The target was a PDZ domain-containing protein, possibly just one domain of it.

Target sequence: MRIDDHQLHWQHNAQTLALTATAAGLLVTQASDTLVLQLRKGDTLRAADGRGIATVEELLHALRAAAGRPVQVQVARGQVPLSLTWTAQMYASLLPPLPPAPPTPPQALR

Starting minibinder: SALEELLERYREIAKELSAEDLSELFMRAVEILLEEGLSEEEAEEALYEAMIEIFVAKYGGFTSEHRREMERWHEVYAEVLREAMNQ

Structure prediction before any mutation:
Amino acid sequence: MRIDDHQLHWQHNAQTLALTATAAGLLVTQASDTLVLQLRKGDTLRAADGRGIATVEELLHALRAAAGRPVQVQVARGQVPLSLTWTAQMYASLLPPLPPAPPTPPQALR
Amino acid sequence: SALEELLERYREIAKELSAEDLSELFMRAVEILLEEGLSEEEAEEALYEAMIEIFVAKYGGFTSEHRREMERWHEVYAEVLREAMNQ
């Protein structure tokens, strides 16, 4: 996975997805035929759970805020608005691991 | 520099590093920075940049969520650095 607030390149179990932030929303630049998220190349993600999506960070925030609940994703496919339902099982692997809490450092420098 | 060499070595295996391994790495970074004759602010900034480099390598990128969690790590090791510099 390569990710920042504006781009995502993701691979998982022979699935691929790439997203790029644009003025119109998150553009799907790659989507494998095996992708369970129901996205296609050329789709634009517009919103998740009623929140507008302009960046990858905003998408991830919405997915984390859903806390395992299904998420309604608004997509433009060409000129056609679509509403997709993503279950937690479908989107869980999009959520990158976060750093753990820091442990207590060694008591003294050597 | 010694810090650049340390970071280059650990970048290649960053995905394999546990929290304990990261702690050891950042303590070694603190030790190196203490020997470089830097001001407190310069050393803290160098530590911050080193952490960004390692976390980017470990997680394949760097979101605002990653930065927020990394700043917790920086707070801990910056305090170790400051205490050592004030002894």

All structures and outcomes below are predictions from a structural model and have not been checked by experiment.

## Variant 1: H66→R

With H66→R introduced, the binder's predicted affinity fell sharply. H66, in the binder's fourth helix, had rested against target P96, L98 and P99 and hydrogen-bonded to the P97 backbone. With arginine there, the model could not place the binder reliably. Arginine can donate hydrogen bonds too, but its long, flexible side chain probably could not reproduce the fit of a compact ring.

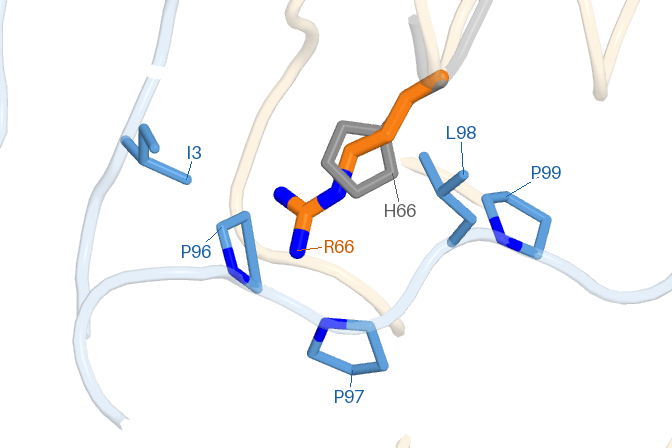
Binder H66→R near target I3 and P96 to P99, with the old side chain gray, the new one orange and target residues blue. The close-ups each come from a single predicted structure, whose polar contacts are dashed; the text counts only contacts that most of the models share.

## Variant 2: H66→V

The model's output for H66→V was severely impaired binding, again without a dependable pose. Valine is hydrophobic, which might seem to suit prolines, but it has no ring and its side chain cannot hydrogen-bond to target P97. Both results suggested that the site needed histidine's combination of shape and polarity. The starting design remained the current lead.

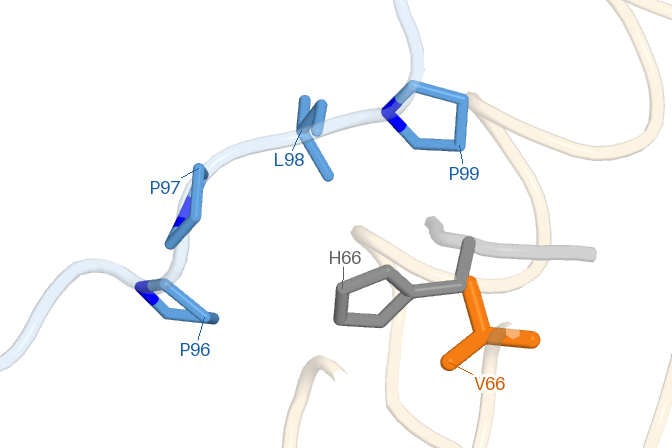
Binder H66→V, overlaid on the earlier pose, with target P96 to P99.

## Variant 3: E69→H

For the E69→H variant, the predicted strength of binding grew. E69, a turn further along helix 4, had touched only target P99, whereas histidine reached L98 as well. A largely neutral ring is plausibly a better neighbor for these nonpolar side chains than a carboxylate, which prefers to stay in water. This became the current lead.

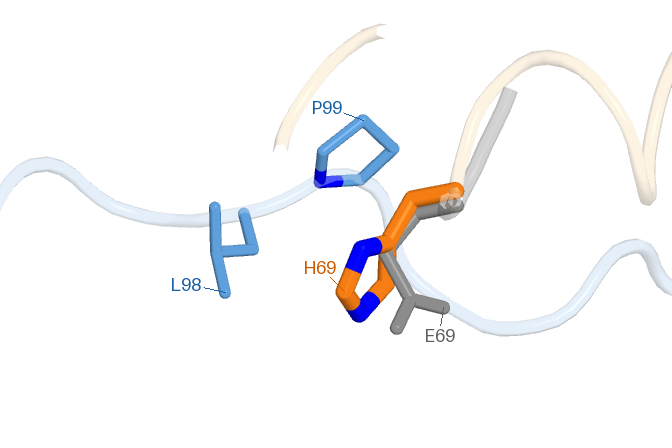
Binder E69→H beside target L98 and P99.

## Variant 4: D21→E, S64→E, W73→Y

The variant with D21→E, S64→E and W73→Y behaved in the model as a badly compromised binder and found no trustworthy pose. D21, in helix 2, had no regular target contact. In helix 4, S64 had hydrogen-bonded to target D5, while W73 had covered target A101, P102 and P103 and hydrogen-bonded to the P100 backbone. Glutamate could repel D5, and tyrosine has a smaller ring with its donor placed differently, but the effects could not be separated.

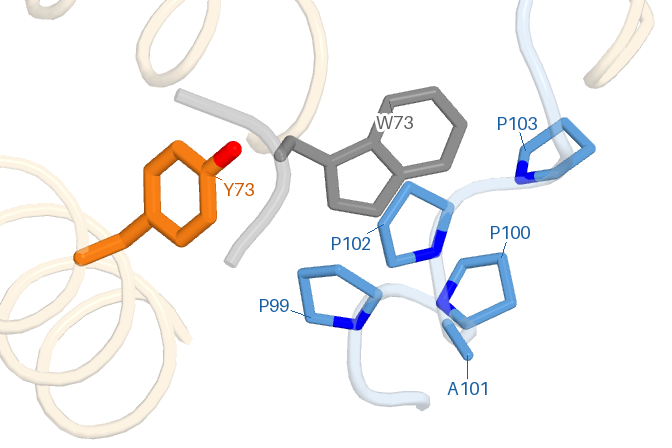
Binder W73→Y, overlaid on the earlier pose, with target P99 to P103.

## Variant 5: F62→M

The predicted consequence of F62→M was strengthened binding. This residue, in the loop before helix 4, made a backbone-to-backbone hydrogen bond with target I3 both before and after the swap. Elsewhere, binder A19 regained a contact with target P100 seen in the starting design, and binder Y77 lost touch with target P105. These shifts did not clearly explain the gain. Methionine was carried forward.

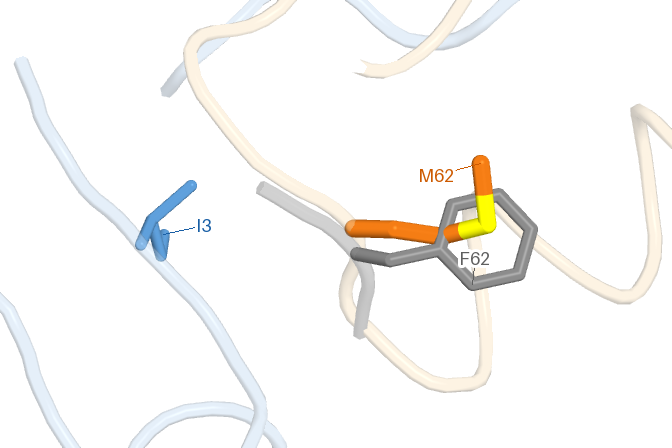
Binder F62→M next to target I3.

## Variant 6: A19→D

With A19→D introduced, computed affinity dropped steeply. A19, in helix 2, lay against target P100, and so did the aspartate. The contact list therefore gave no explanation, though a larger, charged group is probably hard to accommodate against a proline ring.

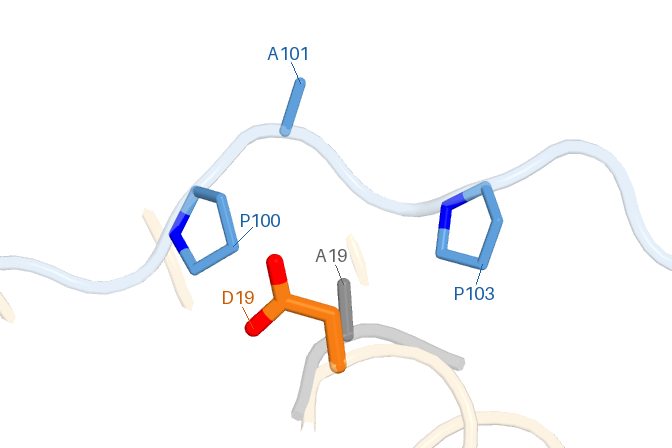
Binder A19→D with target P100, A101 and P103.

## Variant 7: M27→I

For M27→I, the model reported improved binding. In the current lead, this helix 2 methionine touched only target P106. Isoleucine met both P106 and L109, and binder V30 also came into contact with L109. The stiffer, branched side chain may have made a better hydrophobic surface for the end of the target chain. This variant took over as the current lead.

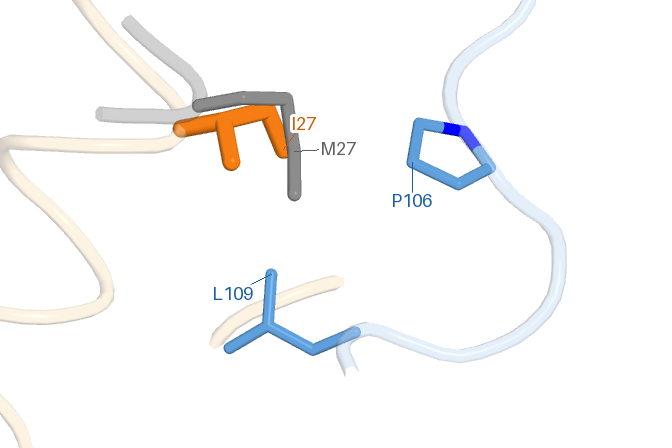
Binder M27→I with target P106 and L109.

## Variant 8: I52→L

For the I52→L variant, modelled binding strength shrank. Neither side chain at this helix 3 position made a lasting contact with the target, so the interface offered no explanation. Moving the branch point may have altered the binder's own packing. Isoleucine stayed.

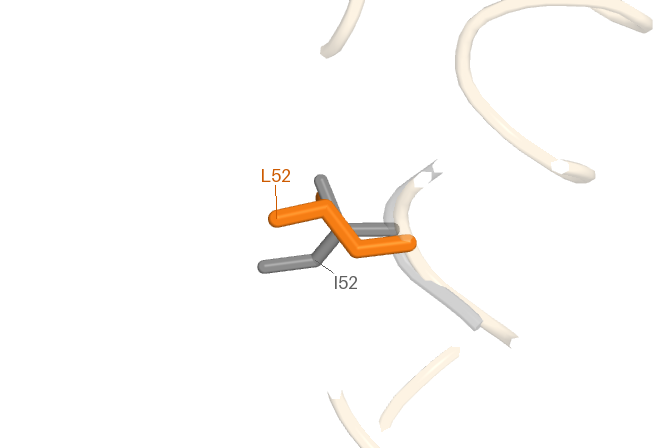
Binder I52→L, with no target residue close enough to be drawn.

## Variant 9: S23→A

Variant S23→A was predicted to bind about as well as the current lead. Serine and alanine both sat against target P103 from helix 2, suggesting that the hydroxyl added little and either small residue would do. The current lead kept its serine.

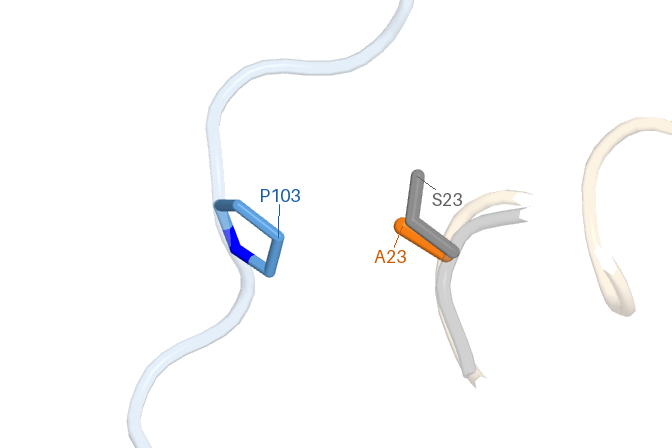
Binder S23→A beside target P103.

## Variant 10: A19→L

The computed consequence of A19→L was greatly weakened binding. Leucine still touched target P100, but binder S23, a turn away, lost its contact with target P103. Since a charged and a hydrophobic replacement had both fared poorly, size was the likely common problem. Alanine probably let helix 2 approach the prolines more closely.

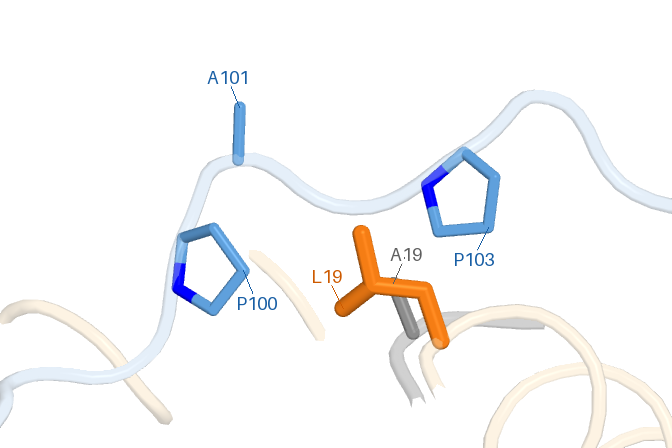
Binder A19→L with target P100, A101 and P103.

## Variant 11: Y59→M, G60→V, W73→I

With Y59→M, G60→V and W73→I introduced, predicted affinity plunged and the binder's placement became uncertain. Y59, in helix 3, had lain along target P97, L98 and P99, and G60 in the following loop had formed a backbone hydrogen bond with target I3. Valine restricts backbone angles that glycine allows, and the other swaps removed aromatic faces from the prolines, along with W73's hydrogen bond. Any of these could have been responsible.

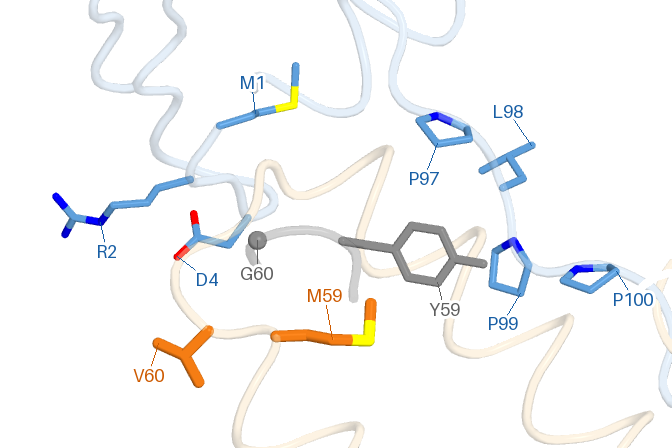
Binder Y59→M and G60→V, overlaid on the earlier pose, with target M1, R2, D4 and P97 to P100.

## Variant 12: A29→I, T63→S, H69→Y

The model's output for A29→I, T63→S and H69→Y was heavily impaired binding. Position 29, in helix 2, stayed away from the target. Loop residue T63 had nestled against target I3 and D4, but serine, lacking the methyl group, only grazed D5. Tyrosine kept H69's contacts with target L98 and P99, while binder H66 lost L98. A looser loop and crowding by the larger ring were both plausible causes.

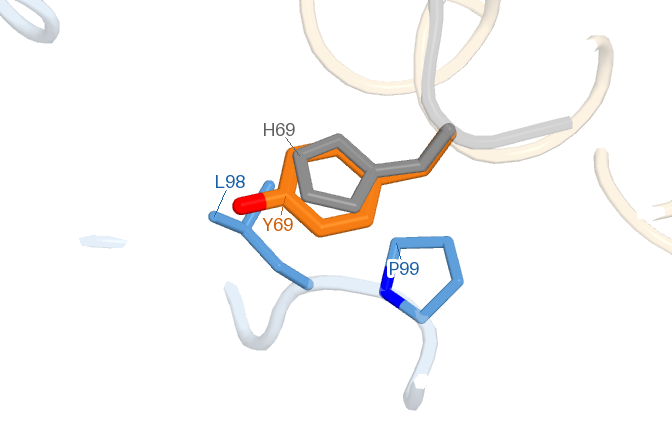
Binder H69→Y with target L98 and P99.

## Variant 13: V76→L

For the V76→L variant, expected binding strength shrank drastically, and no convincing pose emerged. V76, in helix 4, had fitted against target P102 and P105. Leucine is also hydrophobic but reaches further, which suggested that this spot had little spare room.

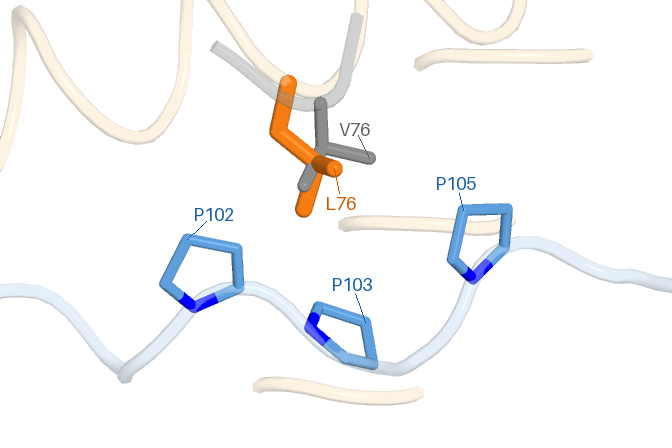
Binder V76→L with target P102, P103 and P105.

## Variant 14: V30→L, E31→V, W73→Y

The variant with V30→L, E31→V and W73→Y behaved computationally as a far poorer binder, with no well-defined placement. V30 and E31, in helix 2, had both touched target L109. The swaps made that patch more hydrophobic but reshaped it, and the loss of tryptophan's fit along target P100 to P103 may have mattered as much or more.

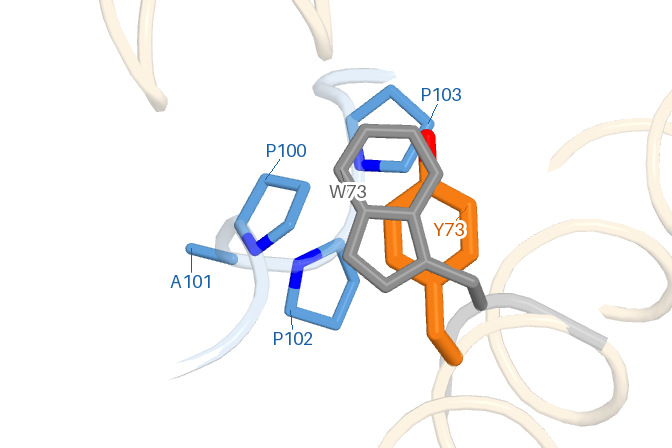
Binder W73→Y with target P100 to P103.

## Variant 15: M62→L, S64→P, W73→Y

The predicted consequence of M62→L, S64→P and W73→Y was much weaker binding, with the pose again unresolved. Leucine could in principle have kept the backbone bond to target I3. Proline, however, has neither the backbone NH nor the hydroxyl available to S64 for bonding with target D5. W73 was again a suspect, but it was never swapped alone.

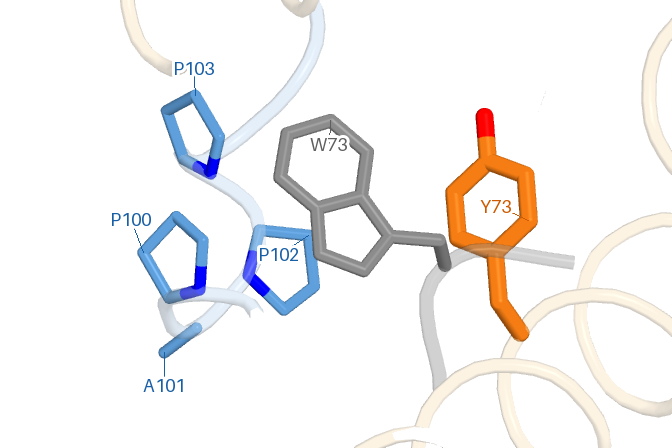
Binder W73→Y, overlaid on the earlier pose, with target P100 to P103.

## Variant 16: I27→M, I54→V, H69→Y

With I27→M, I54→V and H69→Y introduced, modelled affinity fell. Methionine touched target P106 and L109, but binder V30 lost L109, undoing the contact gained with isoleucine. Position 54, in helix 3, met no target residue consistently. Tyrosine again contacted target L98 and P99, while binder Y59 lost L98 and H66 lost its hydrogen bond to target P97. H66 had now been disturbed in both Y69 variants, hinting at crowding without proving it.

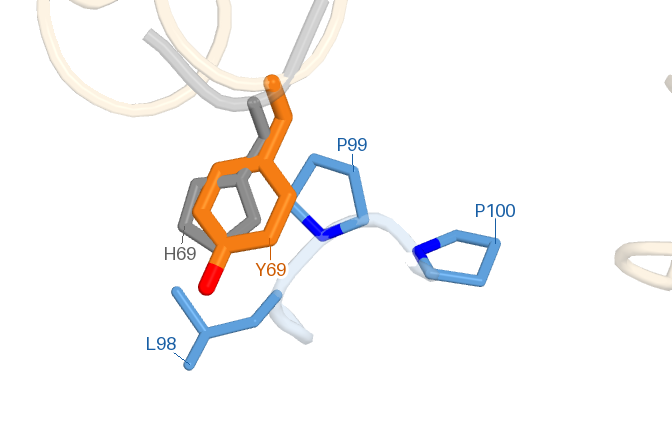
Binder H69→Y with target L98, P99 and P100.

## Variant 17: Y59→K, T63→D, R68→Q

For Y59→K, T63→D and R68→Q, the model reported severely impaired binding and could not settle on a pose. Lysine put a charge where Y59's ring had met target P97 to P99. Aspartate brought a negative charge near target D4, and glutamine removed the salt bridge between R68, in helix 4, and target E57. Each looked unfavorable, but their shares were unknown.

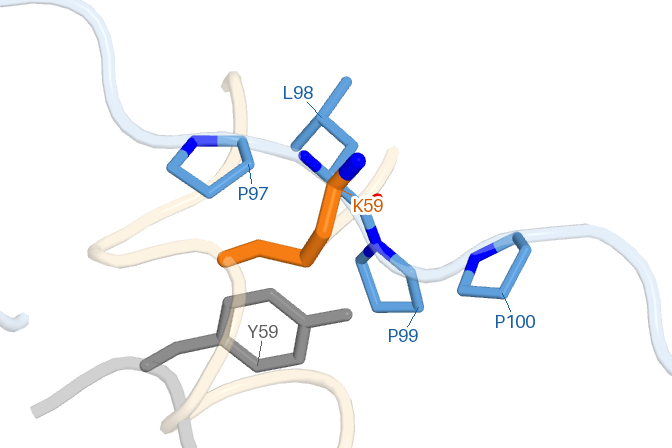
Binder Y59→K, overlaid on the earlier pose, with target P97 to P100.

## Variant 18: V56→S, E65→A, Y77→F

For the variant with V56→S, E65→A and Y77→F, predicted binding strength grew. E65, in helix 4, had touched target L98 and formed a salt bridge with target R64, but it also sat close to the like-charged target E57. Alanine gave up those interactions and rested against E57. Binder T63 gained contact and a hydrogen bond with E57, while binder R68 lost its salt bridge to it.

Position 56, in helix 3, stayed off the target, and F77, in helix 4, did not keep tyrosine's contact with target P105. Relief of charge repulsion was a plausible reason for the gain, though no variant isolated it. All three swaps were kept.

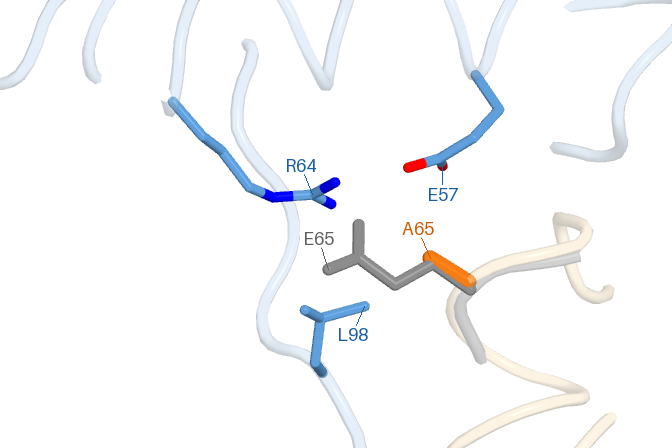
Binder E65→A with target E57, R64 and L98.

## The resulting design

Variant 18 was the best overall. It had a confidently modelled interface and was predicted to bind far better than the starting design, carrying M27→I, V56→S, F62→M, E65→A, E69→H and Y77→F.

Final sequence: SALEELLERYREIAKELSAEDLSELFIRAVEILLEEGLSEEEAEEALYEAMIEIFSAKYGGMTSAHRRHMERWHEVFAEVLREAMNQ

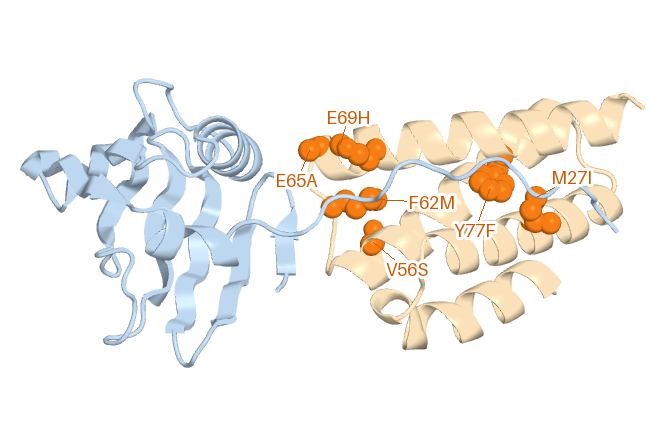
The final complex, with the target pale blue, the binder pale orange and side chains that differ from the start as orange spheres.

## What this target wants from a binder

The predictions favored a close-fitting, mostly nonpolar surface along the target's proline-rich stretch from P96 to L109. Binder F55, Y59, H66, H69 and W73 offered rings to that stretch, and H66 and W73 also hydrogen-bonded to its backbone. The evidence was most direct for histidine at 66 and for histidine over glutamate at 69. Every variant lacking Y59 or W73 fared much worse, though always with other swaps present.

Elsewhere on the binder, size and shape seemed to matter most. The predictions favored alanine at 19, serine or alanine at 23 and valine at 76, with I27, V30 and V80 gathered around target L109.

At the other end, the favored design kept the backbone bonds from binder G60 and M62 to target I3, and used small polar residues, T63 and S64, to reach target E57 and D5. It had alanine at 65, beside E57.

The predictions argued against enlarging binder positions 19 or 76 and, less firmly, against tyrosine at 69, proline at 64 and acidic side chains facing target D4, D5 or E57. Even the conservative I52→L swap, away from the target, lowered predicted binding, so positions outside the interface could not be assumed free to change.